Side-chain variants of a minibinder against invasion protein IalB

The site on invasion protein IalB, from Alphaproteobacteria, posed a problem of mixed chemistry. Its strands and loops placed small and nonpolar residues among arginines and acidic side chains, so a binder had to cover the nonpolar surface while accommodating charges of both signs. All structures described here were computed models of the complex, and all binding outcomes were predictions drawn from them, not measurements.

Target sequence: MPRLTTGLAAIAALILSTPASFAQETGLPGNASNLREGHGDWQVACTAPEGAVRCAMSQTQVRSENRQRVLSIELASADDGNAANGALVLPFGLGLASGVVYRLDEGATGAVQPFRTCLPVDCLVDVAFDAGTVAALRAGNQLNVIATADGGQEMTFVISLAGFSSAFDRVKELLE

Starting 64-residue minibinder: MNMLDFFVSIGLSPEELEEYYKEVEEYLKKKMKEKDAKFFLEMIKKAVEEGDWDEILFFVVVNS

Structure prediction before any mutation:
Amino acid sequence: MPRLTTGLAAIAALILSTPASFAQETGLPGNASNLREGHGDWQVACTAPEGAVRCAMSQTQVRSENRQRVLSIELASADDGNAANGALVLPFGLGLASGVVYRLDEGATGAVQPFRTCLPVDCLVDVAFDAGTVAALRAGNQLNVIATADGGQEMTFVISLAGFSSAFDRVKELLE
Amino acid sequence: MNMLDFFVSIGLSPEELEEYYKEVEEYLKKKMKEKDAKFFLEMIKKAVEEGDWDEILFFVVVNS
Repeated sequence: MPRLTTGLAAIAALILSTPASFAQETGLPGNASNLREGHGDWQVACTAPEGAVRCAMSQTQVRSENRQRVLSIELASADDGNAANGALVLPFGLGLASGVVYRLDEGATGAVQPFRTCLPVDCLVDVAFDAGTVAALRAGNQLNVIATADGGQEMTFVISLAGFSSAFDRVKELLE
Repeated sequence: MNMLDFFVSIGLSPEELEEYYKEVEEYLKKKMKEKDAKFFLEMIKKAVEEGDWDEILFFVVVNS
């Protein structure tokens, strides 16, 4: 008659050994340490070291014939998820003193945006899109970046807004 | 207080680069826990050492 019913004290010890979930949570889906997602022509990228989630959305355009980068834009969420700040990356050979202007679709051109600096690879423009600008971008198709070539000719670089709204919502959601 | 103001340029001496990393760390510590600030500083240092400009830009933008 072997009934030893007094041996179940081990279950309580297993409960005490499960607090580790707080020490290893990243705040990303599946407790991942990194995330990359495609949203139309935009990519969402995140890193979450020890639960400090950081995300940005980006688009990189390359010359089809040689895969050389023509334009990149990197945006992070600002103003409690209503605005976006970041950097625009443009190729060498532009008239820096003229800066750039934005034109959403066939709309009016905006104020001149100055170049910040040029790095070994390309030139930078600070990007600050307030909530009103973000709302317009979410409804738009193309953001035109109008620059002056070093020889004085107007050049237009096109940022696709396909997936911008979806990427923007995703970045906001992941930072909650 | 824009992280792009801390962006490292070529030609910095080791002493100048160390001073920039001190400034970056102090900026990040105002924004996050010290442990997280040290993590992001180490990631920025690694990207600078490797010359990975896309990764430098990502870390600078997300910590702005």

Each variant was made from the best design up to that point, called the current lead, and compared with it. Target residues are identified as such, and all others belong to the binder.

1. F7L/D36T. F7, in helix 1, rested on target L119, while D36, in helix 3, touched target A52 and lay near the like charge of target E50. Predicted affinity rose, and the variant became the current lead. L7 kept the contact with target L119, T36 only grazed the target, and F40 gained target T47. Relief of charge repulsion was a plausible cause, although neither mutation was tested alone.

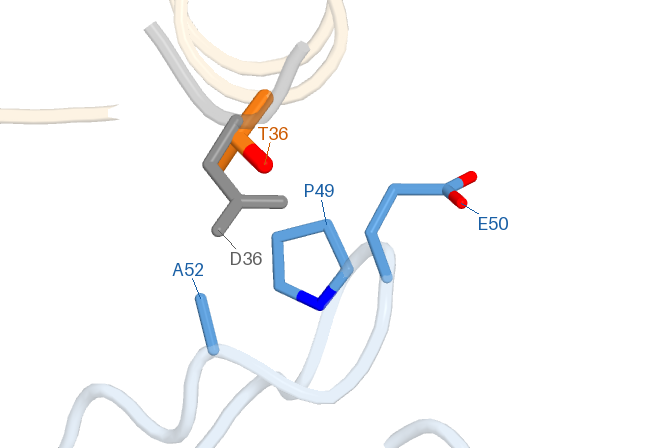
D36T beside target P49, E50 and A52, with the old side chain in gray, the new one in orange and target residues in blue. Here and below, any dashes link polar atoms that lie close in one sampled model; the text counts only contacts that most of the models share.

2. L7G/V61Y. L7 lay against target L119, and V61, in helix 4, against target E74, L75, A76 and G86. The variant ranked far worse and could not be placed reliably on the target. Tyrosine may have been too large for the valine's space, while glycine removed a nonpolar side chain and may have loosened helix 1.

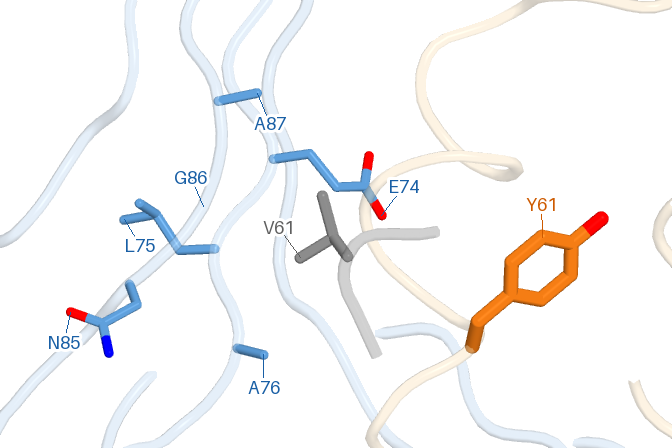
V61Y laid onto the earlier design's pose, with target E74, L75, A76 and G86.

3. F40L/V62W. F40, in helix 3, contacted target T47, P49 and R54, and V62, in helix 4, met the same arginine. Predicted binding was greatly reduced. No dependable arrangement of the complex emerged, so crowding by tryptophan and poorer coverage by leucine both remained conjectures.

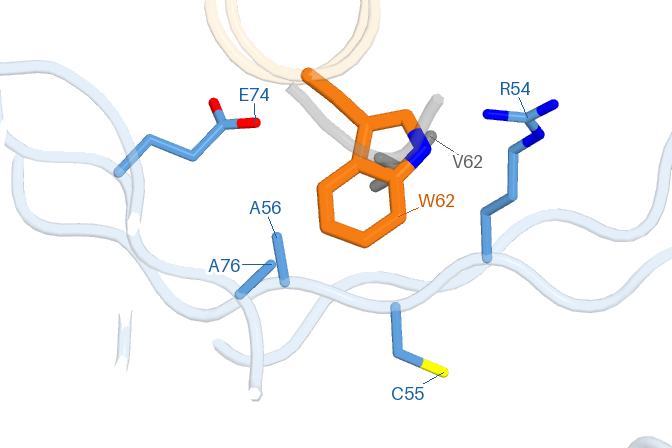
V62W with target R54, C55, A56, E74 and A76.

4. L4Y/F39E. L4, in helix 1, leaned on target R116, and F39, in helix 3, on target P49. Predicted affinity was lower. Both contacts survived, Y4 added a hydrogen bond to the backbone of target G86, and F58 gained target E74. However, E39 brought a negative charge close to target E50, which may have outweighed these gains.

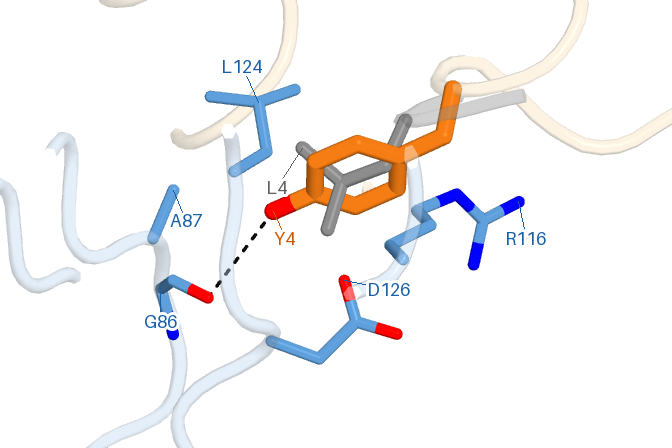
L4Y with target G86, A87, R116, L124 and D126.

5. F39A. This mutation removed the ring that lay against target P49. Predicted binding improved, and F39A was carried forward. A39 made only marginal contact with target P49 and E50, while M43 now reached that proline and F40 lost target T47. The smaller residue may have let helix 3 settle differently against the loop without adding a charge.

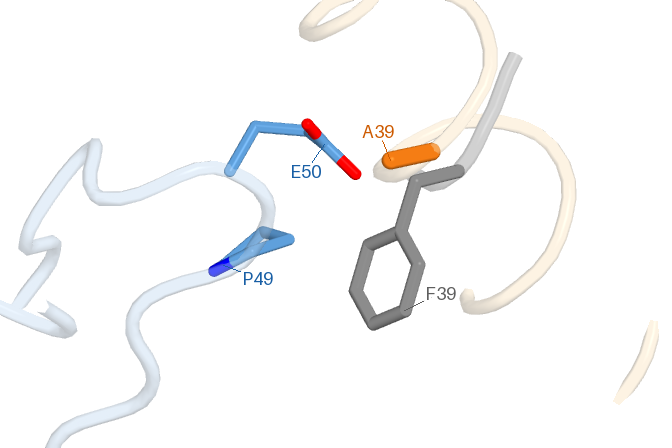
F39A beside target P49 and E50.

6. L7K/F58M. L7 touched target L119, and F58, in helix 4, spanned target A45, C46, T47, A56 and E74. Predicted affinity fell sharply. K7 had no persistent partner and M58 retained only target E74, although T36 gained target E50. Uncovering the small strand residues probably cost much, but placing a charge at the nonpolar position 7 could also have contributed.

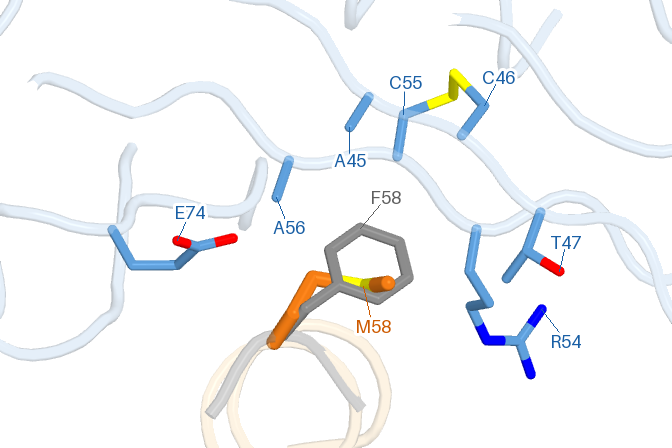
F58M with target A45, C46, T47, A56 and E74.

7. W53A. W53, in helix 4, covered target L119, P120 and V121. Predicted binding was essentially unchanged, and the current lead was kept. A53 merely brushed target V121. The lost contacts did not explain this tolerance, though the cost of accommodating the bulky indole may have offset what it contributed.

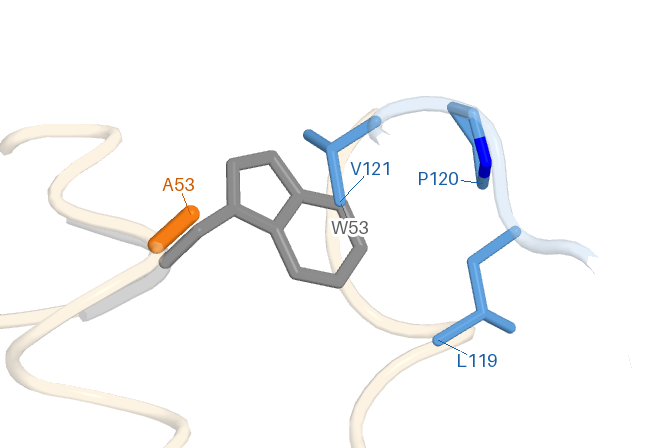
W53A beside target L119, P120 and V121.

8. F58T/F59R. F58 sat over target A45, C46, T47, A56 and E74, whereas its helix 4 neighbor F59 scarcely reached target T47. The variant ranked far worse, and its position on the target was uncertain. Threonine probably could not replace the broad face of the ring, and the effect of the added arginine could not be separated.

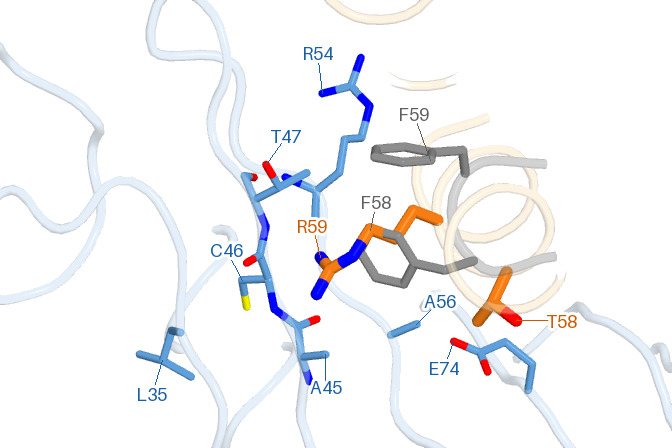
F58T/F59R laid onto the earlier design's pose, with target A45, C46, T47, R54 and A56.

9. N2H/F59W. N2, in the N-terminal loop, contacted target R116, and F59 lay at the edge of target T47. Predicted affinity fell. H2 largely withdrew from the arginine, W59 engaged target T47 and P49, and F40 gained target A52. F58 exchanged target A45 and C46 for target R54 and C55, and V62 lost target C55. The larger ring may have won its contacts by displacing helix 4.

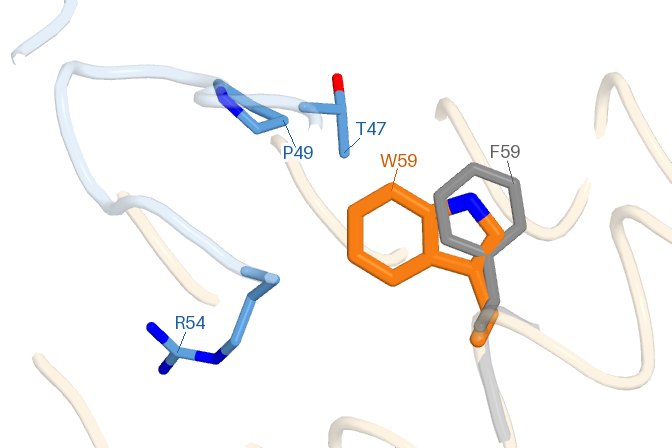
F59W with target T47, P49 and R54.

10. K35T/F59Y. K35, in helix 3, lay along target E50 and formed a salt bridge with it, while F59 grazed target T47. The variant ranked about the same and was not adopted. T35 and Y59 touched those respective partners only lightly, and W53 gained target L124. The salt bridge appeared dispensable, as ion pairs exposed to water often are.

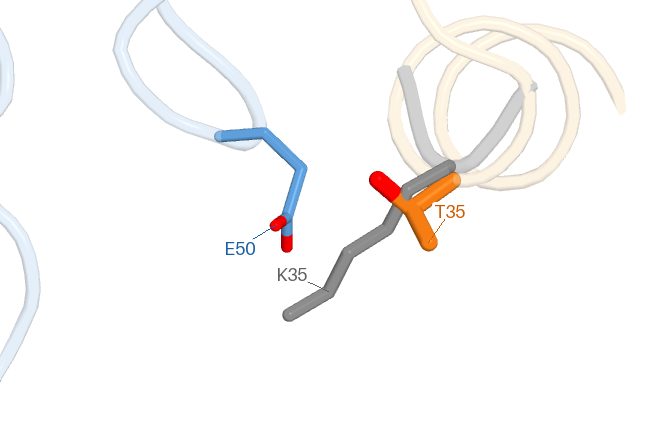
K35T beside target E50.

11. D54Q/F58V. D54, in helix 4, formed a salt bridge with target R69, and F58 covered the strand surface around target A45 and A56. Predicted affinity was much lower, and the model gave no trustworthy binding geometry. Valine, though nonpolar, was probably too short for this surface, and loss of the charge pair may have added to the penalty.

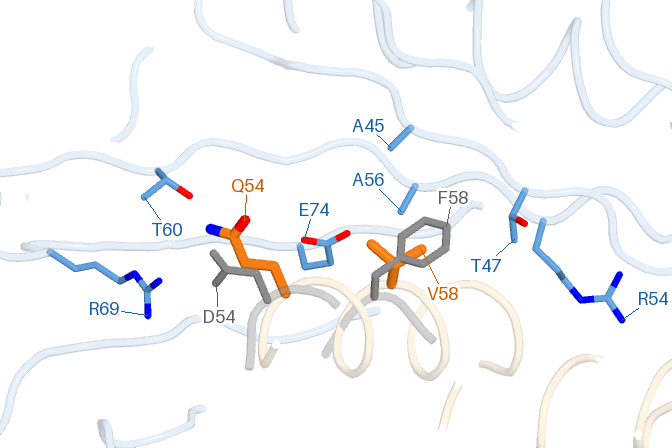
D54Q/F58V laid onto the earlier design's pose, with target A45, T47, A56, R69 and E74.

12. D54T/L57H. D54 paired with target R69, and L57, one turn along helix 4, rested against target E74. Predicted binding was strongly reduced, with no well-defined complex. Because F58 was intact, the result suggested that the acid, the leucine or both mattered in their own right.

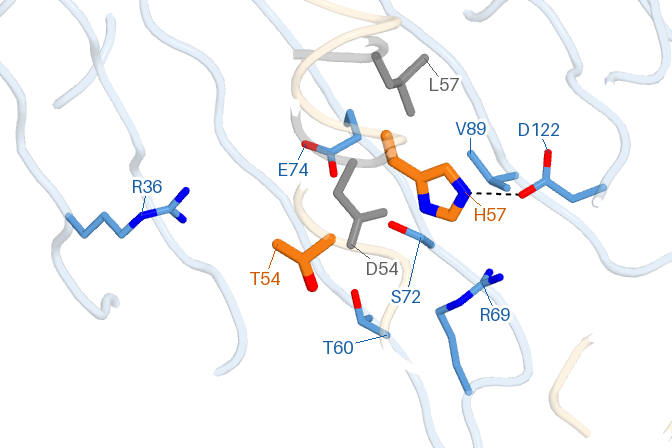
D54T/L57H with target R69, S72, E74 and V89.

13. V8N/W53F. V8, in helix 1, only skimmed target L119, while W53 lay on target L119, P120 and V121. The variant ranked better and became the current lead. F53 kept target L119 and V121 but traded target P120 for the strand residue V89. N8 remained peripheral, near target T117 and L119, and T36 gained target E50. The smaller ring may have fitted this nonpolar patch more closely, although a contribution from N8 was not excluded.

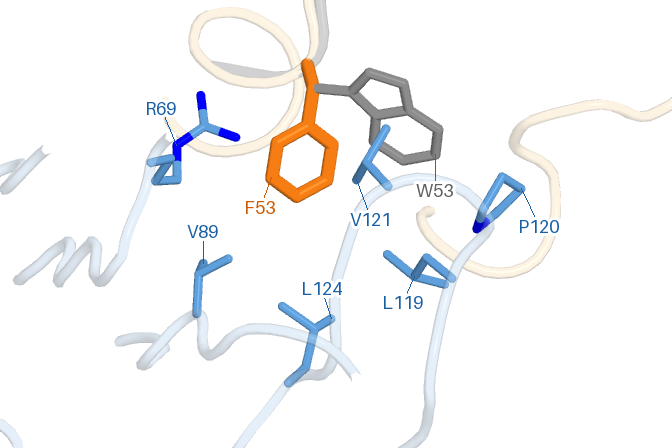
W53F with target V89, L119, P120, V121 and L124.

14. F53P. F53 contacted target V89, L119 and V121. Predicted affinity was lower with proline, which held only target V121, although F58 gained target E74. Since alanine had earlier replaced tryptophan without evident penalty, the decline probably reflected loss of the particular fit of phenylalanine, or proline's backbone constraints, more than size alone.

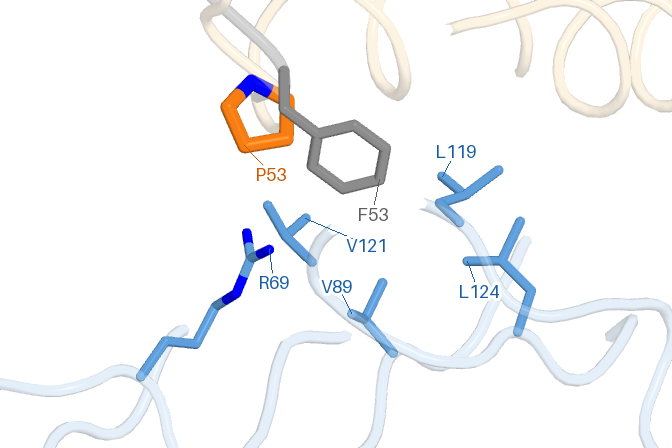
F53P with target V89, L119, V121 and L124.

15. L57R/F58R. L57 adjoined target E74, and F58 covered target A45, C46, T47 and A56. Predicted affinity fell steeply, and no credible placement was obtained. Despite the nearby glutamate, partly burying two charged groups in place of nonpolar ones was probably too costly.

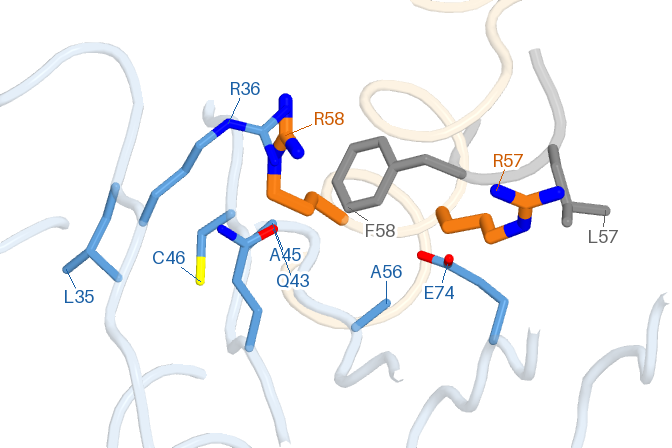
L57R/F58R laid onto the earlier design's pose, with target R36, A45, C46, A56 and E74.

16. L57N/V61M. Both original residues touched target E74, and V61 also met target L75 and G86. The variant ranked far worse, and its contacts could not be assigned with confidence. Asparagine may have weakened both the packing and the helix, while methionine may have been too long for the space held by valine.

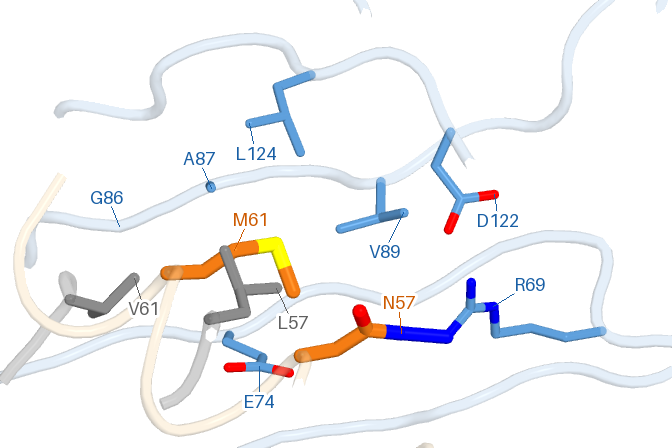
L57N/V61M with target E74, G86, A87 and V89.

17. M43T. M43, in helix 3, had rested on target P49 since F39A was introduced. Predicted binding was reduced. T43 made no lasting contact with the target, although F58 gained target E74. The short, polar side chain apparently could not reach the proline ring as the flexible methionine had.

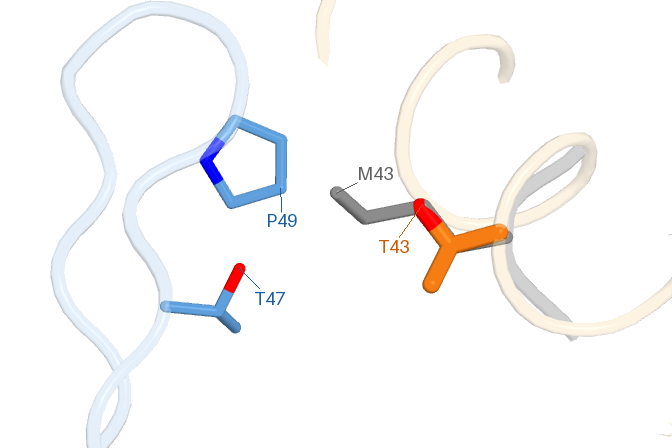
M43T beside target T47 and P49.

18. I10V/F53R. I10, in a loop, lightly touched target L119 and P120, and F53 occupied the patch formed by target V89, L119 and V121. The variant ranked worse. V10 and R53 both contacted target V121, while N2 gained target R116 and N8 gained target L119. R53 also lay near target R69, so repulsion and loss of the ring's packing were likely causes.

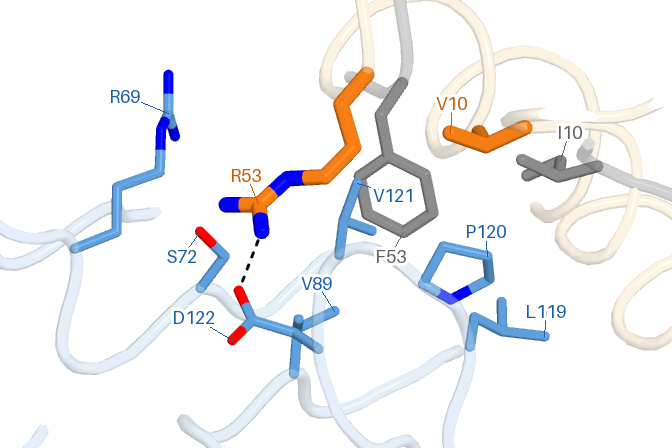
I10V/F53R with target R69, V89, L119, P120 and V121.

19. F53P/V62I. F53 lay on target V89, L119 and V121, and V62 on target R54, C55 and A56. Predicted affinity fell. P53 had no stable contact, I62 kept the valine's partners, and F58 gained target E74. F53P alone had also ranked worse, so proline could account for the result, and isoleucine gave no evident rescue.

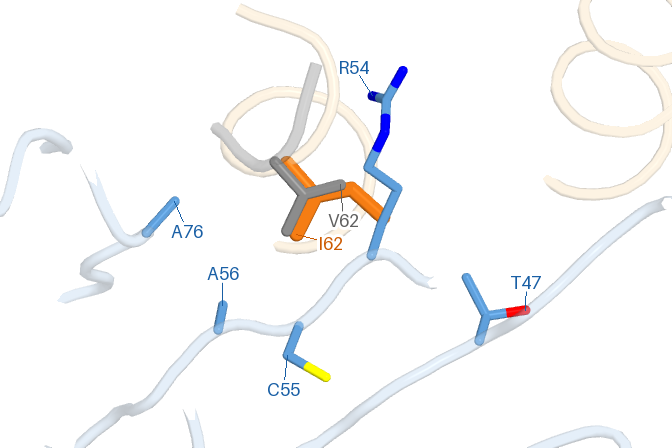
V62I with target T47, R54, C55, A56 and A76.

The best design overall was variant 13, which carried F7L/V8N/D36T/F39A/W53F. It ranked far better than the starting design, and its interface was modelled with confidence.

Final sequence: MNMLDFLNSIGLSPEELEEYYKEVEEYLKKKMKEKTAKAFLEMIKKAVEEGDFDEILFFVVVNS

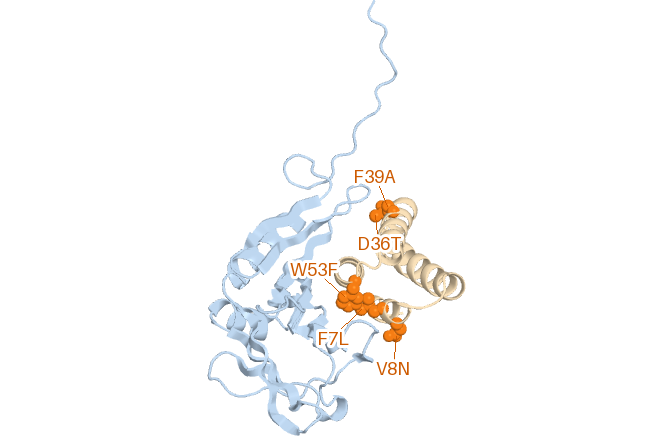
The whole final complex, with the target in pale blue, the binder in pale orange and side chains that differ from the start as orange spheres.

The predictions favored an interface built on helix 4. They preferred phenylalanine at position 58, over target A45, C46, T47 and A56, flanked by leucine at 57, compact branched residues at 61 and 62, and an acid at 54 facing target R69. Every variant that replaced D54, L57, F58 or V61 ranked far worse, although each carried two mutations, leaving individual contributions uncertain. At position 53, the best design placed phenylalanine against target V89, L119 and V121.

Around this core, the predictions favored a nonpolar residue at 7 against target L119, a small one at 39, and the reach of methionine at 43, which shared target P49 with F40. L4 and D5 met target R116, and N63 hydrogen-bonded to target R54, but their separate importance was untested, while the K35 salt bridge seemed optional. The rankings argued against acids at 36 or 39 near target E50, arginine or proline at 53, smaller or charged residues at 57 and 58, tryptophan at 59 or 62, and added bulk at 61.